The site on the bacterial nucleoid-associated protein Turpa_3767 poses a problem of fitting a greasy, flexible surface. Its helices expose many methionines, whose side chains can take many shapes, among glutamines and charged residues. Here a 93-residue helical minibinder is varied against it, and every structure and binding effect described is inferred by computation, not observed.

Target sequence: MGLGDIKDMMSQMRAAQQQMKQVQKKLGDMRVSAETGGGTVKVTVDGEANLIDLEIDPALLDADEIKVLPKLIKKAIQSAQKDARKQVMSDMKGMLGNMM

Starting binder: MSEDERMLRNFRESLKIQFIIIILAKISGDPATKRLLRFLVRIFIPQQKEIIRRLEEILEESDDDDDDDDDDIEELKALLRESMRQMNDVVNN

Backbone model:
Amino acid sequence: MGLGDIKDMMSQMRAAQQQMKQVQKKLGDMRVSAETGGGTVKVTVDGEANLIDLEIDPALLDADEIKVLPKLIKKAIQSAQKDARKQVMSDMKGMLGNMM
Amino acid sequence: MSEDERMLRNFRESLKIQFIIIILAKISGDPATKRLLRFLVRIFIPQQKEIIRRLEEILEESDDDDDDDDDDIEELKALLRESMRQMNDVVNN
Repeated sequence: MGLGDIKDMMSQMRAAQQQMKQVQKKLGDMRVSAETGGGTVKVTVDGEANLIDLEIDPALLDADEIKVLPKLIKKAIQSAQKDARKQVMSDMKGMLGNMM
Repeated sequence: MSEDERMLRNFRESLKIQFIIIILAKISGDPATKRLLRFLVRIFIPQQKEIIRRLEEILEESDDDDDDDDDDIEELKALLRESMRQMNDVVNN
């Protein structure tokens, strides 16, 4: 093993670290939405599954409809988080191909 | 395939494994994902240790007092050890 190989390994390691930082930024910039209640509840998460936004149709806020709101919100969050995880896994496959 | 060529291939594979570990740890905390992370770290750590072992052999085989080569090898070993520490921290948190 020559000195050139060692320097190449260090360069590859530093390039991988930069690529990992870029991916972490992309995860925070990602937006994945899901809807429940026929579109009356919409949730948006980022690539790390953090809740970014919650939209509720005012028509849902009458006395009878408000009883189901917590369940609709929970389902929308779970669905958005599931979809975000799937998108990250798909994107990660492409990113690994570029590292190869 | 020579021992050095095998080690370089394993190093490149270990970088990909490291990438997978970091992403999976950020997107899910469920038990199945944690088991997969632990499995990946169990592959990653021996690969890094083997590279360090080979680098230490190279230092021992040197009859030359070229401090620049020794410094580069020591720096790479430090980077590999830090990477192993970070990956162990990912699966233990």

In the starting model, binder helix 1 lies across both the target's N-terminal stretch (M1 to Q24) and its C-terminal stretch (V88 to M100), while helices 2 and 3 meet the N-terminal one. Substitutions are always in the binder, and the starting design is the first running best.

Binding to the target under I23V and G29E is predicted to improve. In helix 1, the shorter valine keeps target M92 but lets go of target V23, and the new loop glutamate finds no steady partner. Elsewhere, binder L8 gains target D5 and binder R54 gains target M1. The contacts at the substituted positions do not explain the gain. Both substitutions are carried forward.

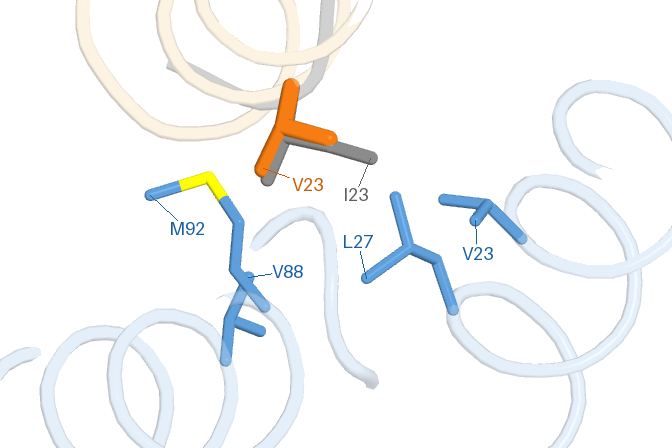
Binder I23V near target V23, L27, V88 and M92, with the old side chain gray, the new one orange and target residues blue. Dashes in these pictures mark polar contacts in a single prediction; the text follows the consensus of the predictions, so the two can differ.

The binder bearing L8I and I20P is predicted to underperform the running best. Both sit in helix 1. Isoleucine at 8 keeps target D5 but loses M9, while proline at 20 adds target M99 to L96. Binder E29 forms a salt bridge with target R85, but binder F19 loses target M92, among other lost contacts. Proline may shift the helix in a way these neighbors accommodate poorly. The pair is dropped.

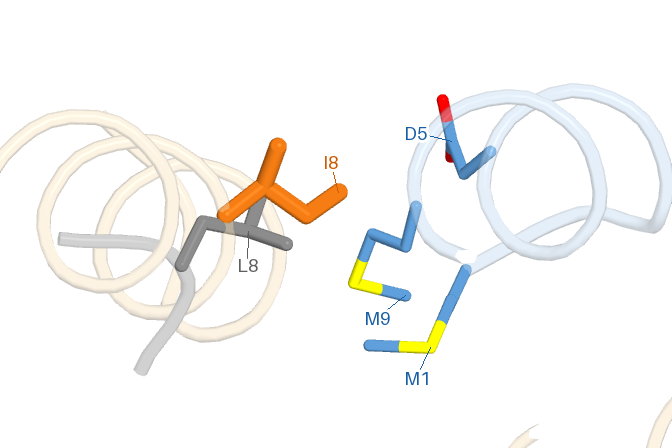
Binder L8I beside target M1, D5 and M9.

Adding F11L and L80H should make binding far weaker. In the running best, binder F11 in helix 1 covers target M9, Q12 and M13, and L80 in helix 3 also meets M13. The variant cannot be placed reliably on the target. A smaller side chain on one side of M13 and a more polar one on the other plausibly undo a shared hydrophobic pocket. Neither is kept.

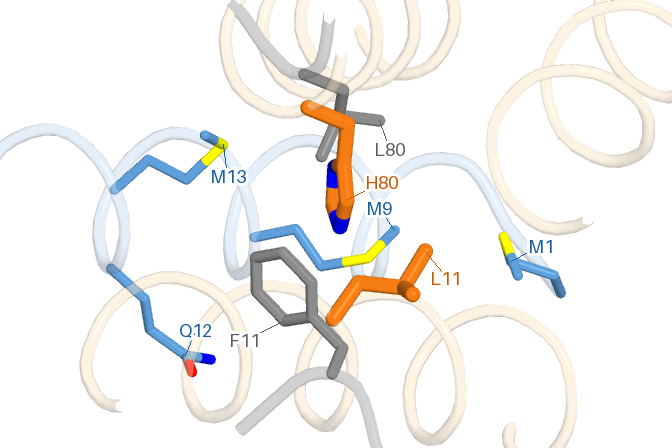
Binder F11L and L80H near target M1, M9, Q12 and M13, with the variant overlaid on the earlier design's pose.

Relative to the running best, R12K and I73L are predicted to weaken the association greatly. Binder R12 in helix 1 touches target Q12, and I73 in helix 3 rests against target I6. The variant has no dependable bound arrangement, although one substitution preserves charge and the other hydrophobicity. Exact shape may matter, but the contacts offer no clear explanation. Both are discarded.

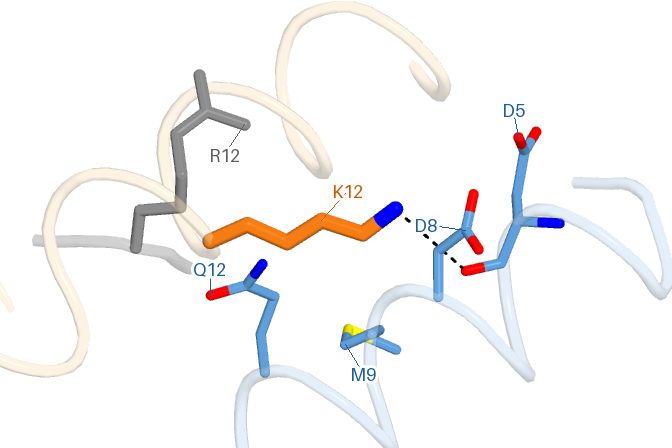
Binder R12K with target D5, D8, M9 and Q12.

R54Q with L76E is a large predicted loss for binding. Binder R54 in helix 2 lies against target M1, and L76 in helix 3 nestles among target I6, M9 and M10. No trustworthy complex emerges for the variant. Burying a carboxylate among those nonpolar side chains is the likelier cost, though R54Q may contribute. The running best stands.

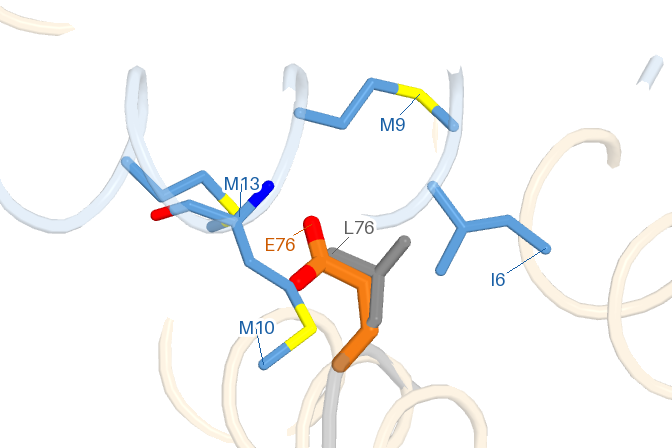
Binder L76E among target I6, M9, M10 and M13, with the variant superimposed on the earlier design's pose.

Binding under R12I and L15F is predicted to be severely impaired. Both original helix 1 residues touch target Q12, and after substitution the binder's position is uncertain. Isoleucine removes a long, charged side chain, while phenylalanine may crowd the space that leucine fills. Their effects cannot be separated, and neither is retained.

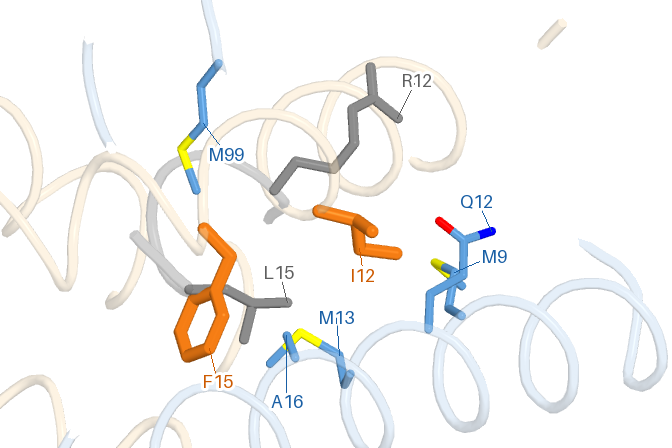
Binder L15F and R12I near target M9, Q12, M13, A16 and M99.

The binder bearing F19H and D69N is predicted to fall far short of the running best. Binder F19 in helix 1 bridges the two target stretches, touching M20 and V23 on one and M92, M95, L96 and M99 on the other. Histidine reaches only target Q19 and M20. Binder I17 and I20 pick up target L96 and M95, respectively, but probably replace too little of the lost hydrophobic cover. In helix 3, asparagine at 69 still meets target L3, though without aspartate's charge. The variant is set aside.

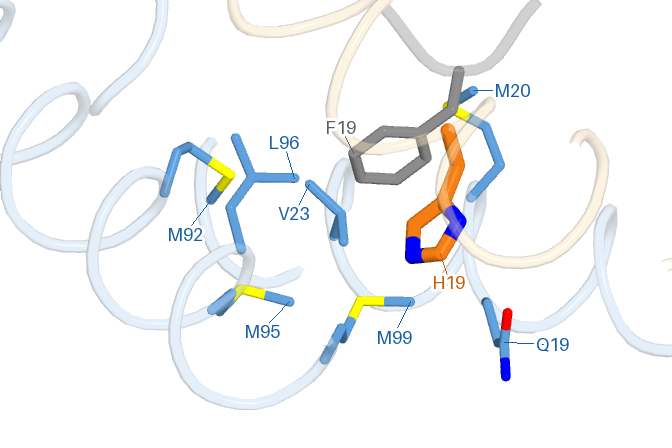
Binder F19H with target Q19, M20, V23, M92, M95, L96 and M99.

Adding R12E and I51D should make binding much weaker. The first reverses the charge beside target Q12, and the second puts a carboxylate where helix 2 contacts target M9. The model yields no settled complex. Aspartate is a poor partner for methionine, but every variant that replaces binder R12 has also fared badly so far, so either could be responsible. Both are dropped.

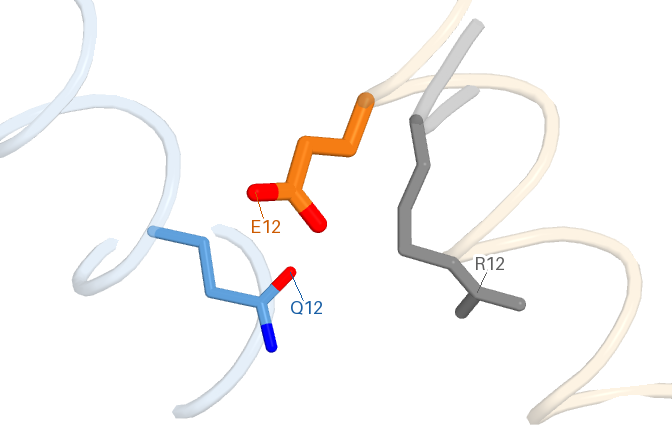
Binder R12E beside target Q12.

Relative to the running best, L8I, F19I, I20P and L24M are predicted to strengthen the association. Isoleucine at 19, like histidine, contacts just target Q19 and M20. This time, however, proline at 20 covers target M92, M95, L96 and M99, and methionine at 24 reaches target M89, M92 and L96, where leucine only grazed M89. Isoleucine at 8 holds target D5 and M9 and adds M1.

Because L8I and I20P fared worse as a pair, the difference lies in adding F19I and L24M. A plausible reading is that removing the aromatic ring makes room for proline, while flexible methionine fills the adjoining surface. All four are carried forward.

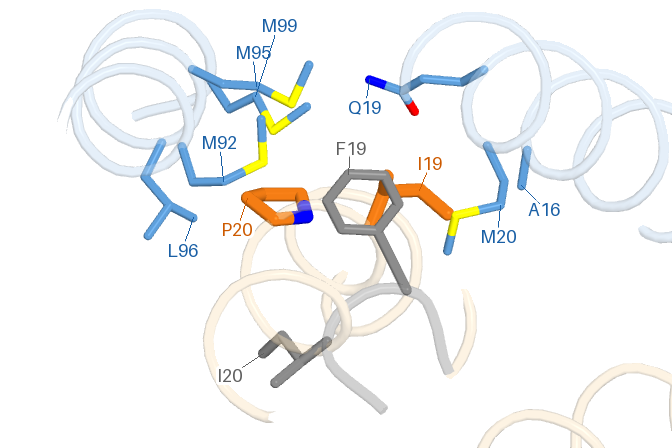
Binder F19I and I20P with target A16, Q19, M20, M92, M95, L96 and M99.

I22T with D69M is a large predicted loss for binding. Binder I22 in helix 1 leans on target M20, and D69 in helix 3 on target L3. The variant finds no convincing placement. Threonine offers less nonpolar surface, and methionine, though seemingly suited to leucine, removes a charge from an acidic stretch of the binder. The cause stays unresolved, and neither is kept.

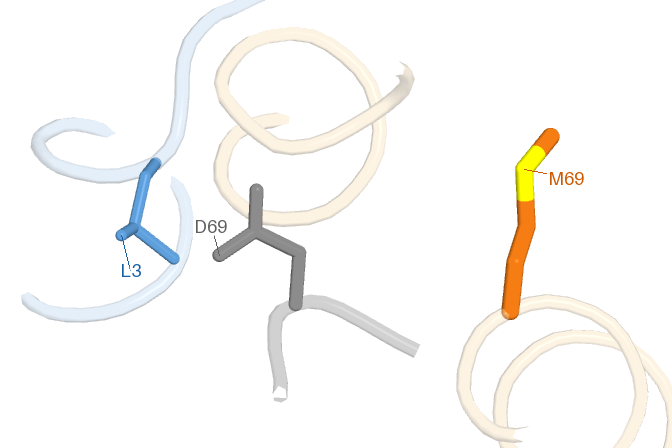
Binder D69M near target L3, with the variant overlaid on the earlier design's pose.

Binding under I27V and S28T is predicted to improve. At the end of helix 1, valine keeps isoleucine's contacts with target R85, V88 and M89. In the following loop, threonine settles against target M89, which serine only brushed, perhaps through its extra methyl group. Binder V23 regains target V23, while binder I22 loses target M20. The pair joins the running best.

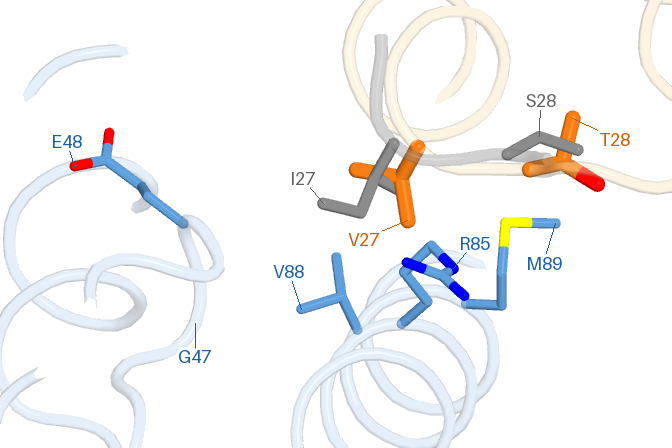
Binder I27V and S28T with target G47, E48, R85, V88 and M89.

The binder bearing M7L, K16A, I17F and E29G is predicted to underperform the running best by a wide margin. In helix 1, leucine at 7 makes firmer contact with target M1, alanine at 16 stays marginal to target M99, and phenylalanine at 17 adds target M100 to L96. However, glycine at 29 forfeits the salt bridge to target R85, and binder I8 loses target M1 and M9. These losses may outweigh the added peripheral contact. None of the four is retained.

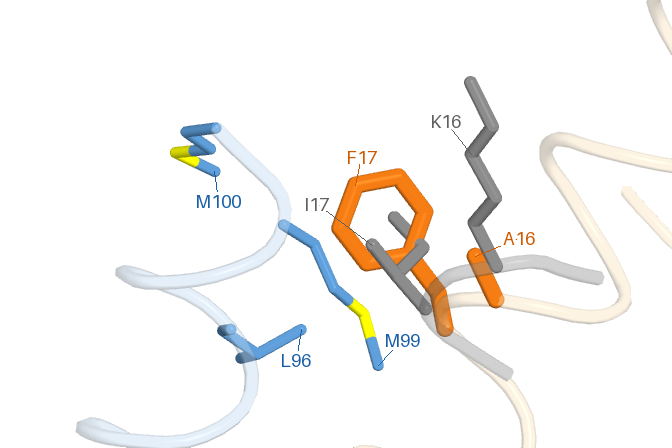
Binder I17F and K16A near target L96, M99 and M100.

Adding K16W and I51Y should make binding weaker. Where lysine only skims target M99, tryptophan spreads over target A15, A16, Q19 and M99. Tyrosine at 51, though, loses isoleucine's contact with target M9, and binder V23, M24 and R54 each lose a partner. The larger ring at 51 may not fit between helix 2 and the target. Both are discarded.

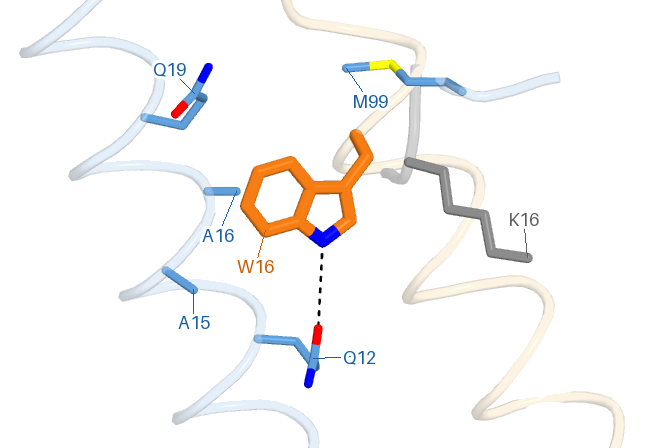
Binder K16W with target Q12, A15, A16, Q19 and M99.

Relative to the running best, K16F, Q18A, E29D and T33E are predicted to leave the association essentially unchanged. Phenylalanine at 16 reaches target A15, A16 and M99, but binder M24 loses target L96, as it did with tryptophan. Position 18 has no steady partner before or after, and glutamate at 33 in helix 2 only skirts target M89 and K93. Aspartate at 29 preserves the salt bridge to target R85. An aromatic at 16 thus seems tolerated, which casts more suspicion on I51Y in the previous variant. The running best stays.

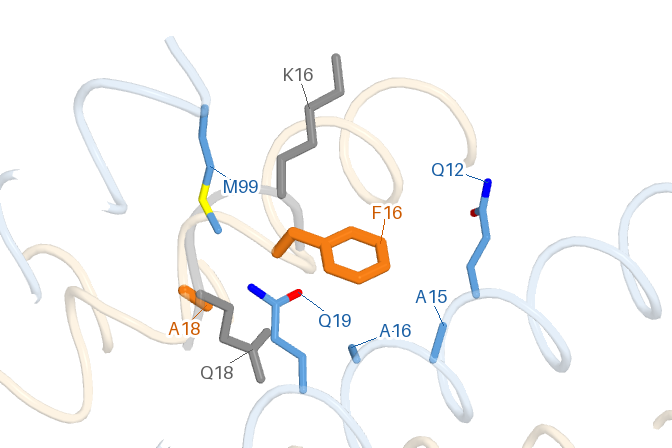
Binder K16F and Q18A near target Q12, A15, A16, Q19 and M99.

R12Y, L15I, D69N and I73H together are a large predicted loss for binding. Tyrosine at 12 contacts target Q12 more fully than arginine, but isoleucine at 15 keeps only target A16, giving up Q12 and M13. Asparagine at 69 loosens from target L3, and histidine at 73 still meets target I6 with a more polar surface. Thinner hydrophobic cover is a reasonable inference, though all four positions have figured in earlier losses. The variant is dropped.

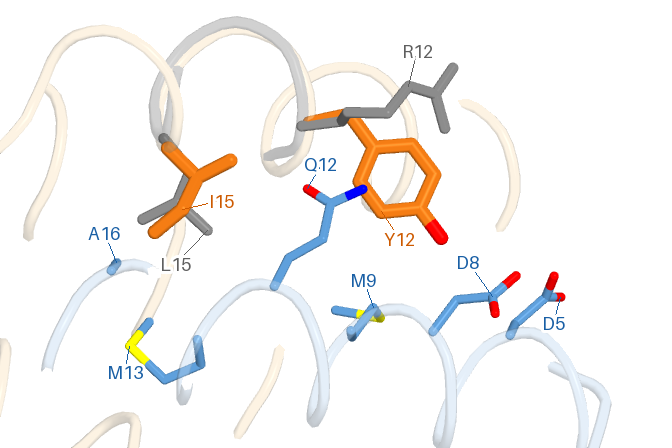
Binder L15I and R12Y with target D5, D8, M9, Q12, M13 and A16.

Binding under I8V and I51Y is predicted to be strongly impaired. The shorter valine retains target D5 and M9 but no longer reaches M1, and tyrosine again loses target M9. Binder L15, V23 and V27 also shed contacts, and a new salt bridge from binder R12 to target D8 apparently does not compensate. I51Y remains suspect, although it is never tested alone. Neither is kept.

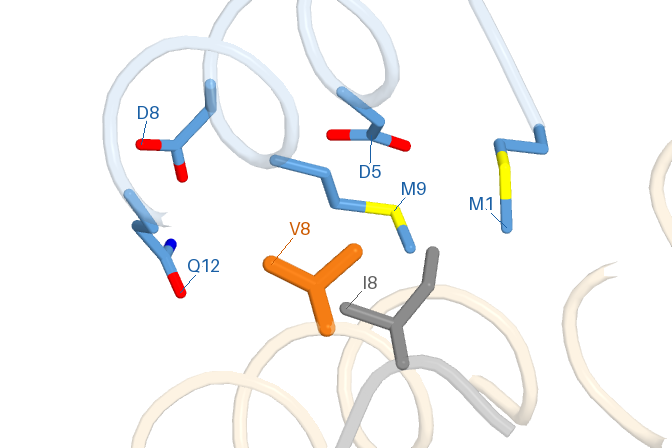
Binder I8V beside target M1, D5, D8, M9 and Q12.

The overall best carries L8I, F19I, I20P, I23V, L24M, I27V, S28T and G29E. It has a confidently modelled interface and is predicted to bind far better than the start.

Final binder: MSEDERMIRNFRESLKIQIPIIVMAKVTEDPATKRLLRFLVRIFIPQQKEIIRRLEEILEESDDDDDDDDDDIEELKALLRESMRQMNDVVNN

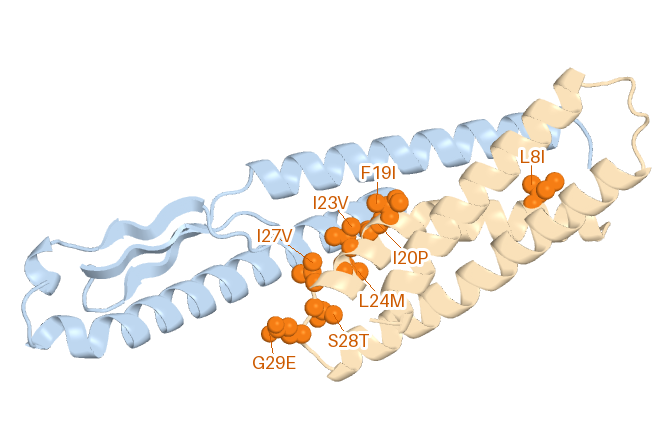
The final complex, with the target pale blue, the binder pale orange and side chains that differ from the start as orange spheres.

The predictions favor a binder that covers both methionine-rich stretches with closely fitted nonpolar side chains. On the N-terminal stretch, binder I8, F11, L15, I51, I73, L76, L79 and L80 enclose target M1, I6, M9, M10 and M13. On the C-terminal stretch, they favor compact residues at binder 19, 20, 23 and 27, a flexible methionine at 24 and threonine at 28, with P20 and M24 sharing target M92 and L96. That proline is favored only in company with I19 and M24.

Charge appears best placed at the rim, where an acidic binder residue at 29 pairs with target R85 and binder E75 with target R14. Binder R12 and D69 are worth keeping, since every variant replacing either fares far worse, even though their contacts do not show why.

The predictions argue against charged or polar groups at binder 51, 73, 76 and 80, tyrosine at 51, smaller residues at 8 and 11, and reshaping L15. Extra aromatic contact at 16 or 17 brings no evident benefit. Because every variant combines substitutions, these preferences are firmer for the combinations than for any single residue.